The target is a cupin domain-containing protein from Alphaproteobacteria.

Target sequence: MAMHHQTAADARWRPAFDGVDLAPLNMKDGKGSFLLRFKAGAVCPMHTHPGGEEIYVVSGKGRLNELAIAAGDFIHTPPGESHTLHAETDVLIHVITPEPVVF

Starting binder sequence: SEELEDDILFLASFVRSVLETAIELGLTKIPETRRMFRQILEDQEEMLRAVEAGELDNYEYPEEFIERLRRDFEEFKREVEKVLAQ

The predicted pose of the binder on its target:
């Protein structure tokens, strides 16, 4: 099993929502990790992760629902929880889906 | 490559989940939400065009994948249009 290595320059950023881009990192069989990049003021709309997710805030500040979040924060969302993310600054987060997501 | 194909399918599933959540929570009549659905359609249509033209990732995706992606997009478009007509 080979090491997977991807530089920042290799990231394949794609538009997800207005002002929000997604870059996959290590996705297999509907689980793994990706990045979300927000311009200041952008919103990731209300959505649900059936298997939950883990979020690490790489940079910036914002709100996940009513929760203030900032660089260095870790958030675990349980299966079925719905949330939005409102970026107050430019925001970069790393997201891990620890269980398969149904596509 | 299968990795590139999986990435495209994941993105489509991720953005589509916004529609499913809006339906479950009764949010489909909110004007901002409806504008967002239209924007998602535009972005997904542009991605499909780029895939069809061999422009996405500078890679010629297999015709079978393109046909699947086109079919999946048309189903999503129909669902969005149905919701927006309500």
């Amino acid at each position: 099993m080979a090491m997977h290595h991807q530089t920042a320059a290799d990231a394949r950023w794609r538009p997800a929502f207005d002002g929000v881009d997604l870059a996959p990192l290590n996705m297999k069989d509907g689980k793994g990790s990706f990045l979300l990049r927000f311009k200041a003021g952008a919103v990731c709309p209300m959505h649900t992760h059936p298997g939950g997710e883990e979020i690490y805030v790489v940079s910036g500040k914002g709100r996940l629902n009513e929760l203030a979040i900032a660089a260095g924060d870790f958030i675990h969302t349980p299966p079925g929880e719905s949330h939005t993310l409102h970026a107050e600054t430019d925001v970069l987060i790393h997201v891990i889906t620890p269980e398969p997501v149904v596509f | 490559s299968e990795e590139l194909e999986d990435d495209i399918l994941f993105l489509a599933s991720f953005v589509r989940s916004v529609l499913e959540t809006a339906i479950e929570l009764g949010l489909t009549k909110i004007p901002e939400t409806r504008r967002m659905f239209r924007q998602i359609l535009e972005d997904q249509e542009e991605m499909l065009r780029a895939v069809e033209a061999g422009e996405l990732d500078n890679y010629e995706y297999p015709e079978e994948f393109i046909e699947r992606l086109r079919r999946d997009f048309e189903e999503f478009k129909r669902e969005v249009e149905k919701v927006l007509a309500q």

All structures here are computed, so every effect on binding is a prediction rather than a measurement.

## Variant 1

Problem: In the starting design, our initial reference, binder Asp7 touches target Pro24, Val15 touches target Ala16 and Phe17, and Thr21 meets target Met46 and His47 while hydrogen-bonding to Thr48. Are Asp7Tyr, Val15Ser and Thr21Ile likely to make the binder stickier?

Solution: No, likely far less sticky. No reliable binding arrangement emerges. Isoleucine lacks threonine's hydroxyl and serine offers less nonpolar surface than valine, but no single cause can be isolated.

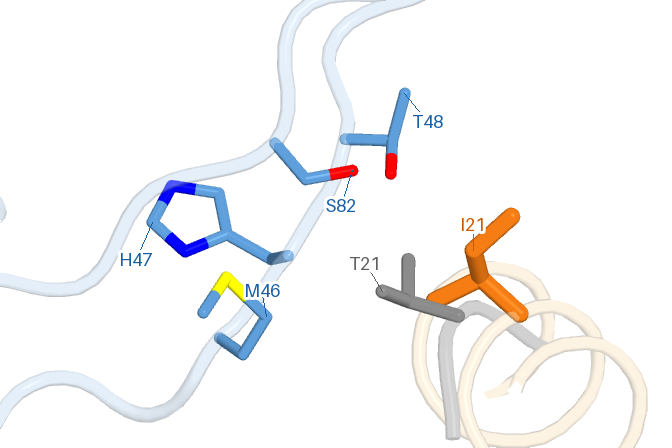
Thr21Ile near target Met46, His47, Thr48 and Ser82, overlaid on the reference pose, with the old side chain gray, the new one orange and target residues blue. Here and below, any dashes link polar atoms that lie close in one sampled model; the discussion ignores those that don't recur across predictions.

## Variant 2

Problem: Binder Phe10 rests against target Met27 and Phe34, and binder Met36 against target Pro45. Do Phe10Asp and Met36Phe compromise recognition?

Solution: Yes, predicted recognition is severely compromised, and the binder's placement becomes uncertain. A carboxylate facing nonpolar side chains is probably costly, though the rigid ring at position 36 may also interfere.

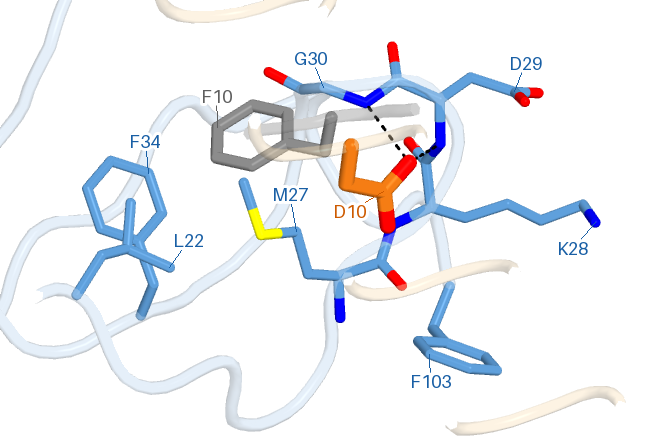
Phe10Asp near target Leu22, Met27, Phe34 and Phe103.

## Variant 3

Problem: Binder Leu4, in the first helix, touches target Arg12. Binder Asp43, in the second, only grazes target Pro15 and Ala16. Are Leu4Trp and Asp43Phe enhancing, neutral or detrimental for predicted affinity?

Solution: Strongly enhancing, and this variant becomes the reference. Trp4 keeps the same partner, while Phe43 covers the target strand from Pro15 through Ala16 and Phe17 to Asp18. The ring plausibly buries nonpolar surface and removes a negative charge near Asp18, although this variant alone cannot divide the credit.

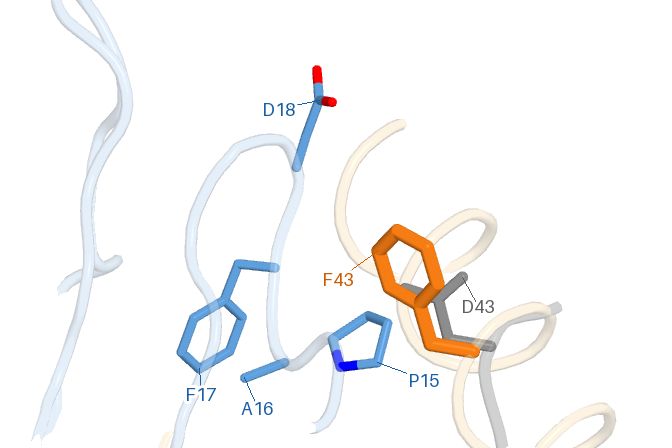
Asp43Phe beside target Pro15, Ala16, Phe17 and Asp18.

## Variant 4

Problem: Binder Phe43 covers target Pro15 through Asp18, while binder Phe73, in the third helix, has no lasting target contact. Do Phe43Asn and Phe73Tyr weaken or strengthen the grip?

Solution: They weaken the predicted grip. Asn43 only brushes the strand, and Tyr73 stays out of the interface. Since asparagine is uncharged, the loss suggests that position 43 needs nonpolar bulk as well as freedom from charge.

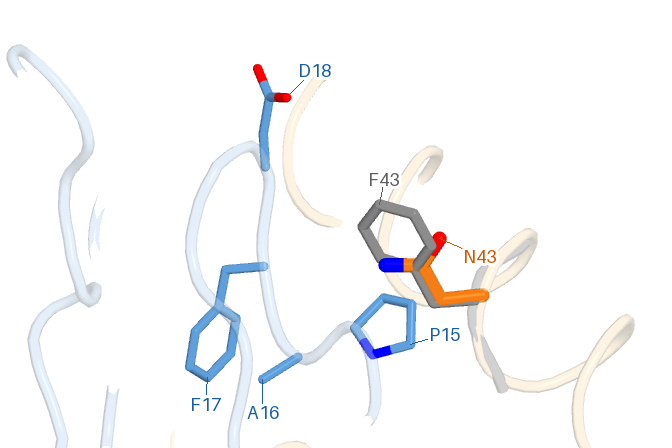
Phe43Asn beside target Pro15, Ala16, Phe17 and Asp18.

## Variant 5

Problem: Binder Leu19 makes no persistent target contact, and binder Phe43 lies along target Pro15 through Asp18. Are Leu19Phe and Phe43Asp likely to make the binder stickier?

Solution: No, likely less sticky. Phe19 finds no partner, and Asp43 merely skims target Pro15 and Ala16. Binder Trp4 is still present, which points to Phe43 as a source of the earlier gain.

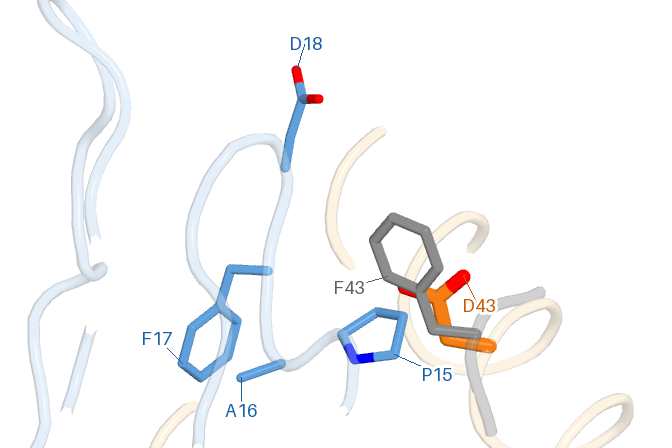
Phe43Asp beside target Pro15, Ala16, Phe17 and Asp18.

## Variant 6

Problem: Binder Trp4 leans on target Arg12, binder Asp7 forms a salt bridge with that arginine and touches target Pro24, and binder loop residue Leu56 meets target Arg14. Do Trp4Arg, Asp7Asn and Leu56Trp compromise recognition?

Solution: Yes, predicted recognition suffers badly, with no dependable pose. Adding a positive charge and removing a negative one probably suits these target arginines poorly. The bulk of Trp56 may contribute.

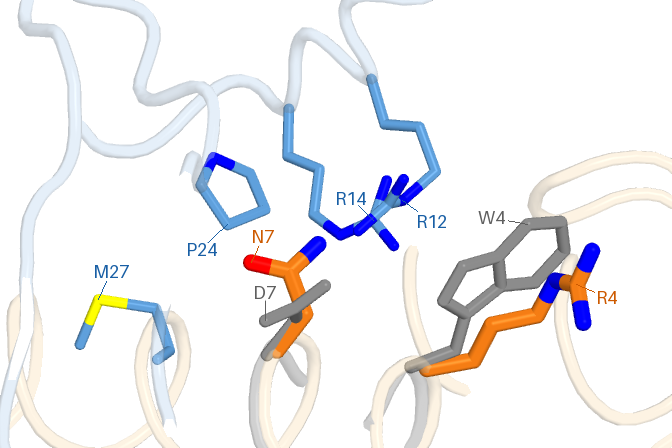
Asp7Asn and Trp4Arg near target Arg12, Arg14, Pro24 and Met27, overlaid on the reference pose.

## Variant 7

Problem: Binder Phe14 sits among target Phe17, Leu22, Leu36, His47 and His49. Binder Phe43 covers target Pro15 through Asp18, and binder Met47 grazes target Arg14. How would you classify the effect of Phe14Val, Phe43Gln and Met47Gln on affinity?

Solution: Strongly detrimental in the prediction. Val14 reaches only target Phe17, and Gln47 remains peripheral. Gln43 hydrogen-bonds to the target backbone at Pro15 and Ala16, but this apparently cannot repay the loss of both aromatic rings.

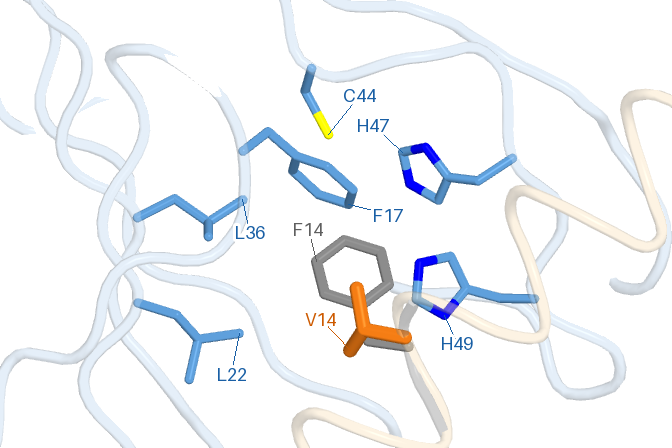
Phe14Val among target Phe17, Leu22, Leu36, Cys44, His47 and His49.

## Variant 8

Problem: Binder Phe10 contacts target Met27, Phe34, Val101 and Phe103, and binder Ser13 lightly touches the last two. Do Phe10Tyr and Ser13Glu weaken or strengthen the grip?

Solution: Neither; the predicted grip is essentially unchanged, and the reference stays. Tyr10 keeps the ring's partners, adds target Thr97 and hydrogen-bonds to target His49, while Glu13 rests on target Phe103. Binder Asp7 trades its salt bridge from target Arg12 to Arg14. Preserving the ring seems to matter more than adding a hydroxyl.

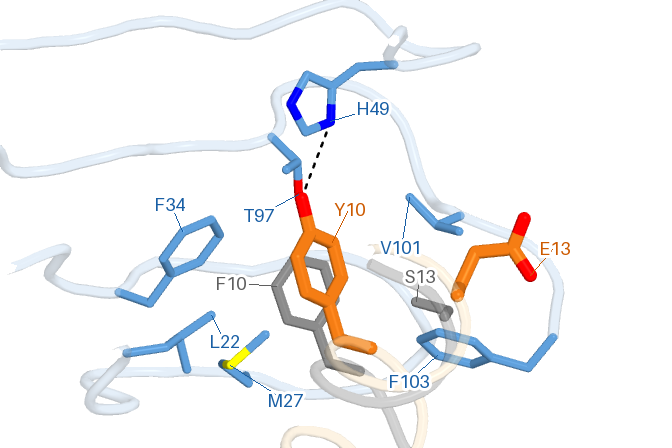
Phe10Tyr and Ser13Glu near target Met27, Phe34, His49, Thr97, Val101 and Phe103.

## Variant 9

Problem: Binder Phe14 fills the space between target Phe17, Leu22, Leu36, His47 and His49, and binder Phe43 covers target Pro15 through Asp18. Are Phe14Leu and Phe43Asp likely to make the binder stickier?

Solution: No, likely less sticky. Leu14 retains only target Phe17 and His47, and Asp43 scarcely reaches target Pro15. Leucine seems too small for the space, but Phe43Asp also appears in unfavorable variant 5, so leucine's own cost is unclear.

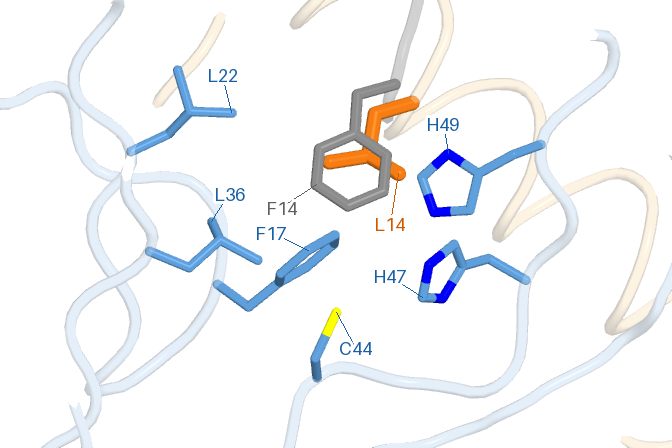
Phe14Leu among target Phe17, Leu22, Leu36, Cys44, His47 and His49.

## Variant 10

Problem: Binder Ser17 hydrogen-bonds to the backbone of target Thr48, and binder Ile40 presses against target Phe17. Do Ser17Gly and Ile40Ala compromise recognition?

Solution: No, predicted recognition improves, and this variant becomes the reference. Gly17 loses the hydrogen bond and just brushes target His47, while Ala40 still touches target Phe17. Binder Phe10 and Leu11 gain target Leu22, and binder Phe14 shifts toward target Ala16, away from Phe17, His47 and His49. Smaller side chains may let the helices settle more comfortably.

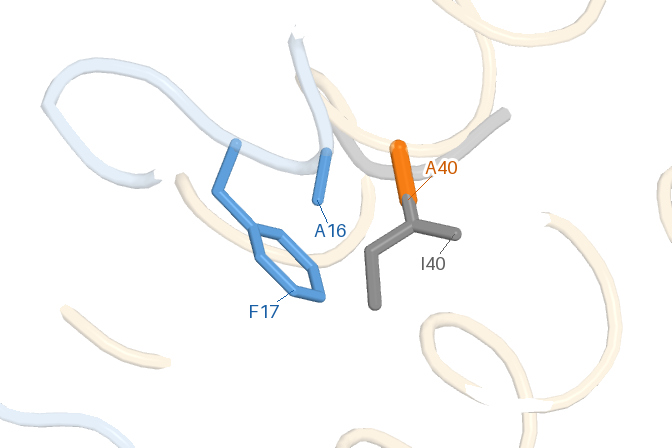
Ile40Ala beside target Ala16 and Phe17.

## Variant 11

Problem: Binder Ala22 lies at the edge of target Pro45, and binder Phe43 spans target Pro15 through Asp18. Are Ala22His and Phe43Tyr enhancing, neutral or detrimental for predicted affinity?

Solution: Strongly detrimental. His22 meets target Pro45 and Met46, hydrogen-bonding to the latter's backbone, but Tyr43 loses target Ala16, and binder Asp6 and Leu9 leave target Phe103. Added bulk may displace the first helix, though the local contacts do not explain so large a drop.

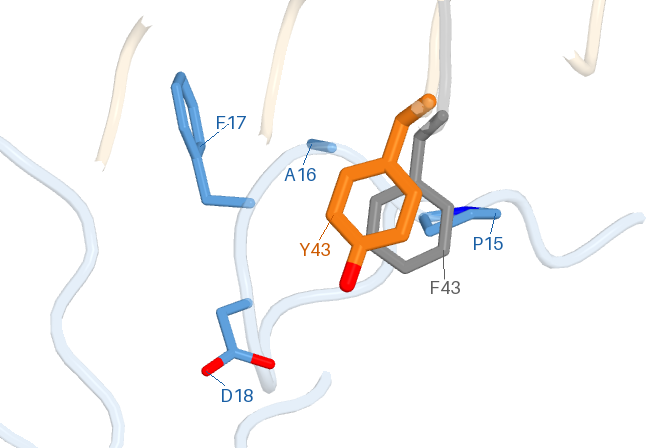
Phe43Tyr beside target Pro15, Ala16, Phe17 and Asp18.

## Variant 12

Problem: Binder Phe14 now contacts target Ala16, Leu22, Leu36 and Met46, and binder Val18 contacts target Phe17, Cys44 and Pro45. Do Phe14Met and Val18Ala weaken or strengthen the grip?

Solution: They greatly weaken the predicted grip. Met14 touches only target Leu22 and Phe34, and Ala18 makes glancing contacts. Flexible methionine probably cannot fill the space as a broad ring does, although its effect is not separated from alanine's.

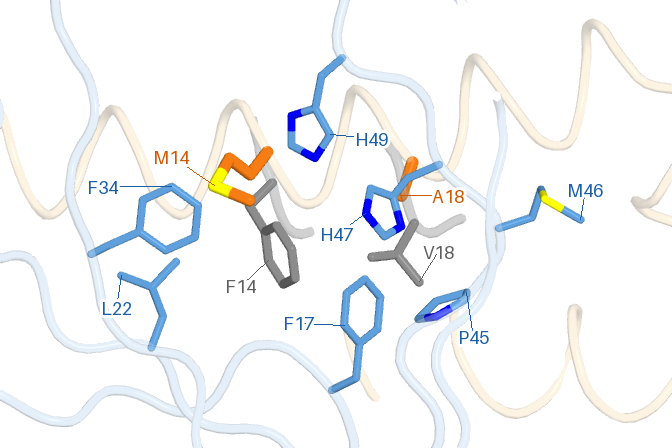
Phe14Met and Val18Ala near target Phe17, Leu22, Phe34, Pro45, Met46 and His47.

## Variant 13

Problem: Binder Leu9 touches target Phe103, Leu11 touches target Arg14, Ala16 and Leu22, and Ala40 touches target Phe17. Are Leu9Val, Leu11Ala and Ala40Gly likely to make the binder stickier?

Solution: No, likely far less sticky. Val9 loses its partner, Ala11 keeps only target Arg14, and Gly40 no longer rests on target Phe17. Trimming here seems to remove useful nonpolar contact, and glycine may also loosen the second helix.

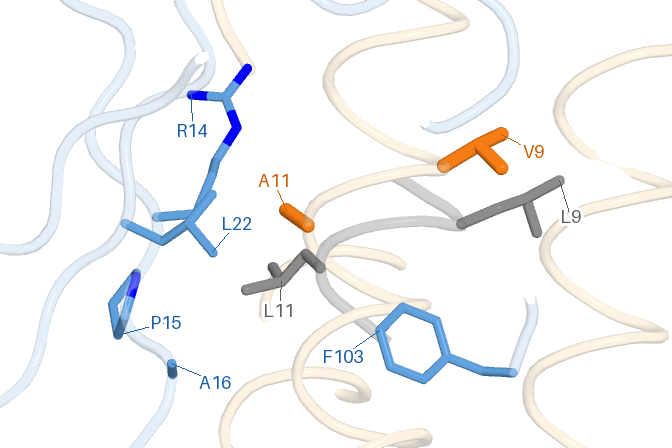
Leu11Ala and Leu9Val near target Arg14, Ala16, Leu22 and Phe103.

## Variant 14

Problem: Binder Glu42 has no regular target partner, while its neighbor Phe43 covers target Pro15 through Asp18. Do Glu42Lys and Phe43Asp compromise recognition?

Solution: Yes, predicted recognition is heavily compromised. Lys42 contacts nothing consistently on the target, and Asp43 only grazes target Pro15. The binder shifts, and its Asp6, Leu9 and Phe10 all lose target Phe103. This suggests that Phe43 helps position the whole binder.

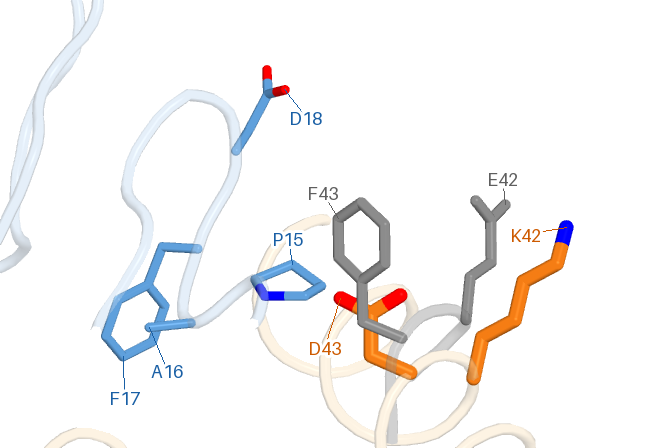
Phe43Asp and Glu42Lys near target Pro15, Ala16, Phe17 and Asp18.

## Variant 15

Problem: Binder Val18 meets target Phe17, Cys44 and Pro45, and Glu20 brushes target His47. Binder Thr21 touches target Pro45 and Met46 and hydrogen-bonds to His47. How would you classify the effect of Val18Gly, Glu20Gln and Thr21Ala on affinity?

Solution: Enhancing in the prediction, so this variant becomes the reference. Gly18 makes little contact, Gln20 rests on target His47, and Ala21 nestles among target Pro45, Met46, His47 and Ser82. Binder Phe14 gains target Phe34 and Cys44, and binder Glu24 hydrogen-bonds to target His47. Less bulk plausibly lets the helix approach more closely, which also makes Phe14Met the likelier liability in variant 12.

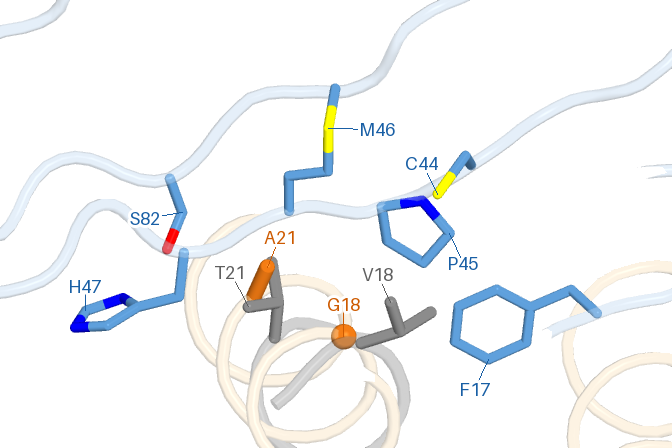
Thr21Ala and Val18Gly near target Phe17, Cys44, Pro45, Met46, His47 and Ser82.

## Variant 16

Problem: Binder Phe14 is surrounded by target Ala16, Phe17, Leu22, Phe34, Leu36, Cys44 and Met46, and binder Leu25 touches target Ser82 and His83. Do Phe14Leu and Leu25Trp weaken or strengthen the grip?

Solution: They sharply weaken the predicted grip, leaving no trustworthy pose. Leucine probably underfills the pocket. It still allows a pose in variant 9, however, so crowding by Trp25 may add to the loss.

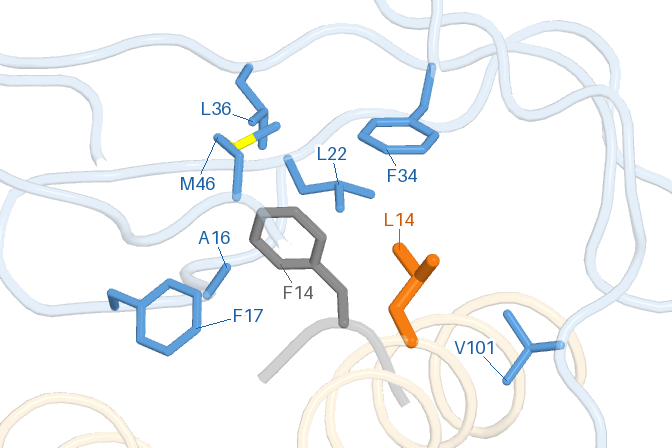
Phe14Leu among target Ala16, Phe17, Leu22, Phe34, Leu36 and Met46.

## Variant 17

Problem: Binder Trp4 lies against target Arg12, and binder Gly17 barely reaches target His47. Are Trp4Leu and Gly17Asn likely to make the binder stickier?

Solution: No, binding is likely about unchanged, and the reference stays. Leu4 still touches target Arg12, and Asn17 skims target His47 and His49. Both positions appear to tolerate some variation, further suggesting that Phe43 supplies most of the gain in variant 3.

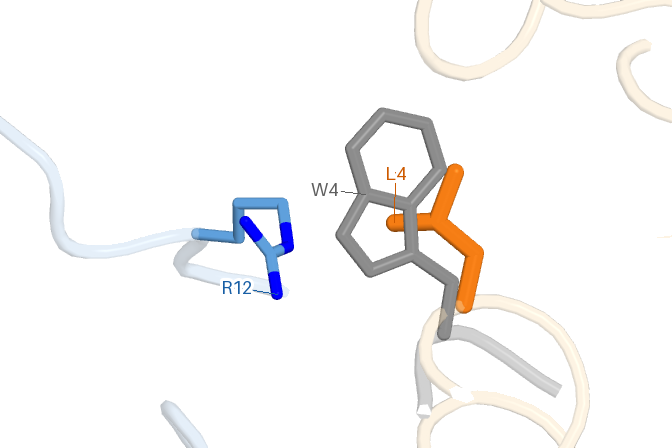
Trp4Leu beside target Arg12.

## Variant 18

Problem: Binder Asp7 touches target Pro24, and binder Leu9 touches target Phe103. Do Asp7Asn and Leu9Phe compromise recognition?

Solution: Yes, predicted recognition is greatly compromised. Both new residues keep those partners, but binder Phe10 loses target Phe103, Phe14 loses target Met46, and Gln20 loses target His47. The larger Phe9 may nudge the helix, or Asp7's charge may matter near the target arginines. The contacts do not settle which.

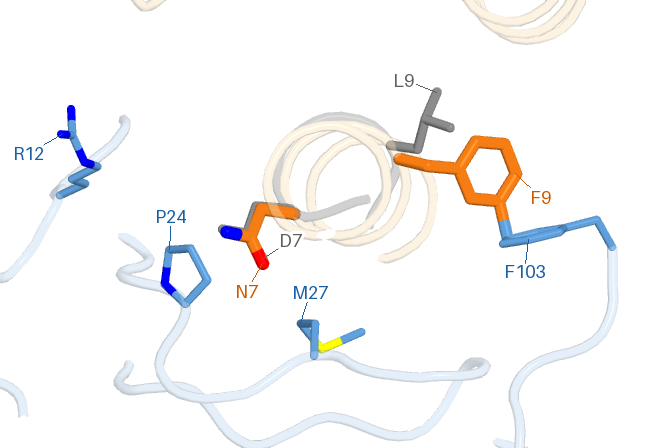
Asp7Asn and Leu9Phe near target Arg12, Pro24, Met27 and Phe103.

## What the target favors

The best design is variant 15, which carries Leu4Trp, Ser17Gly, Val18Gly, Glu20Gln, Thr21Ala, Ile40Ala and Asp43Phe. It is predicted to bind far better than the starting design, with a confidently modelled interface.

Final binder sequence: SEEWEDDILFLASFVRGGLQAAIELGLTKIPETRRMFRQALEFQEEMLRAVEAGELDNYEYPEEFIERLRRDFEEFKREVEKVLAQ

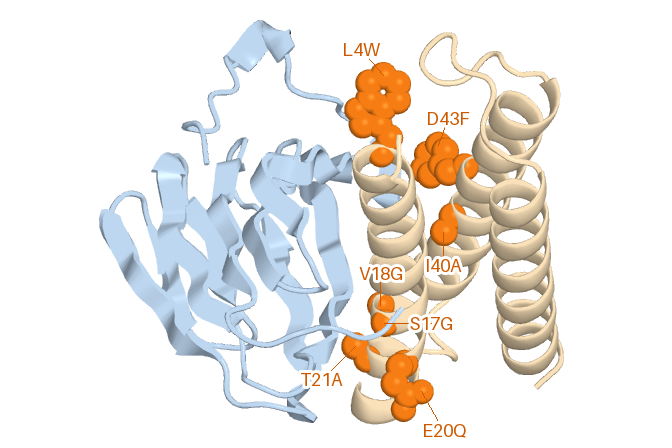
The final complex, with the target pale blue, the binder pale orange and side chains that differ from the start as orange spheres.

The predictions favor aromatic anchors on the binder: Phe14 in the pocket around target Leu22, Phe34 and Leu36, phenylalanine or tyrosine at position 10 against target Met27 and Phe34, and Phe43 over target Pro15 through Asp18. Binder Leu9 and Leu11 supply supporting nonpolar contact, while position 4 accepts leucine or tryptophan.

Around these anchors, the predictions favor small binder residues, with glycine at 18 and alanine at 21 and 40, beside target Phe17 and Pro45 through His47. At the rim, binder Glu24 hydrogen-bonds to target His47 and Ser82, and binder Asp57 pairs with target Arg14.

Most of these preferences are inferred from combined substitutions. With that caution, the predictions argue against shrinking the anchors or making them strongly polar, adding bulk at binder positions 21, 22 or 25, and removing Asp7 or adding positive charge near target Arg12 and Arg14.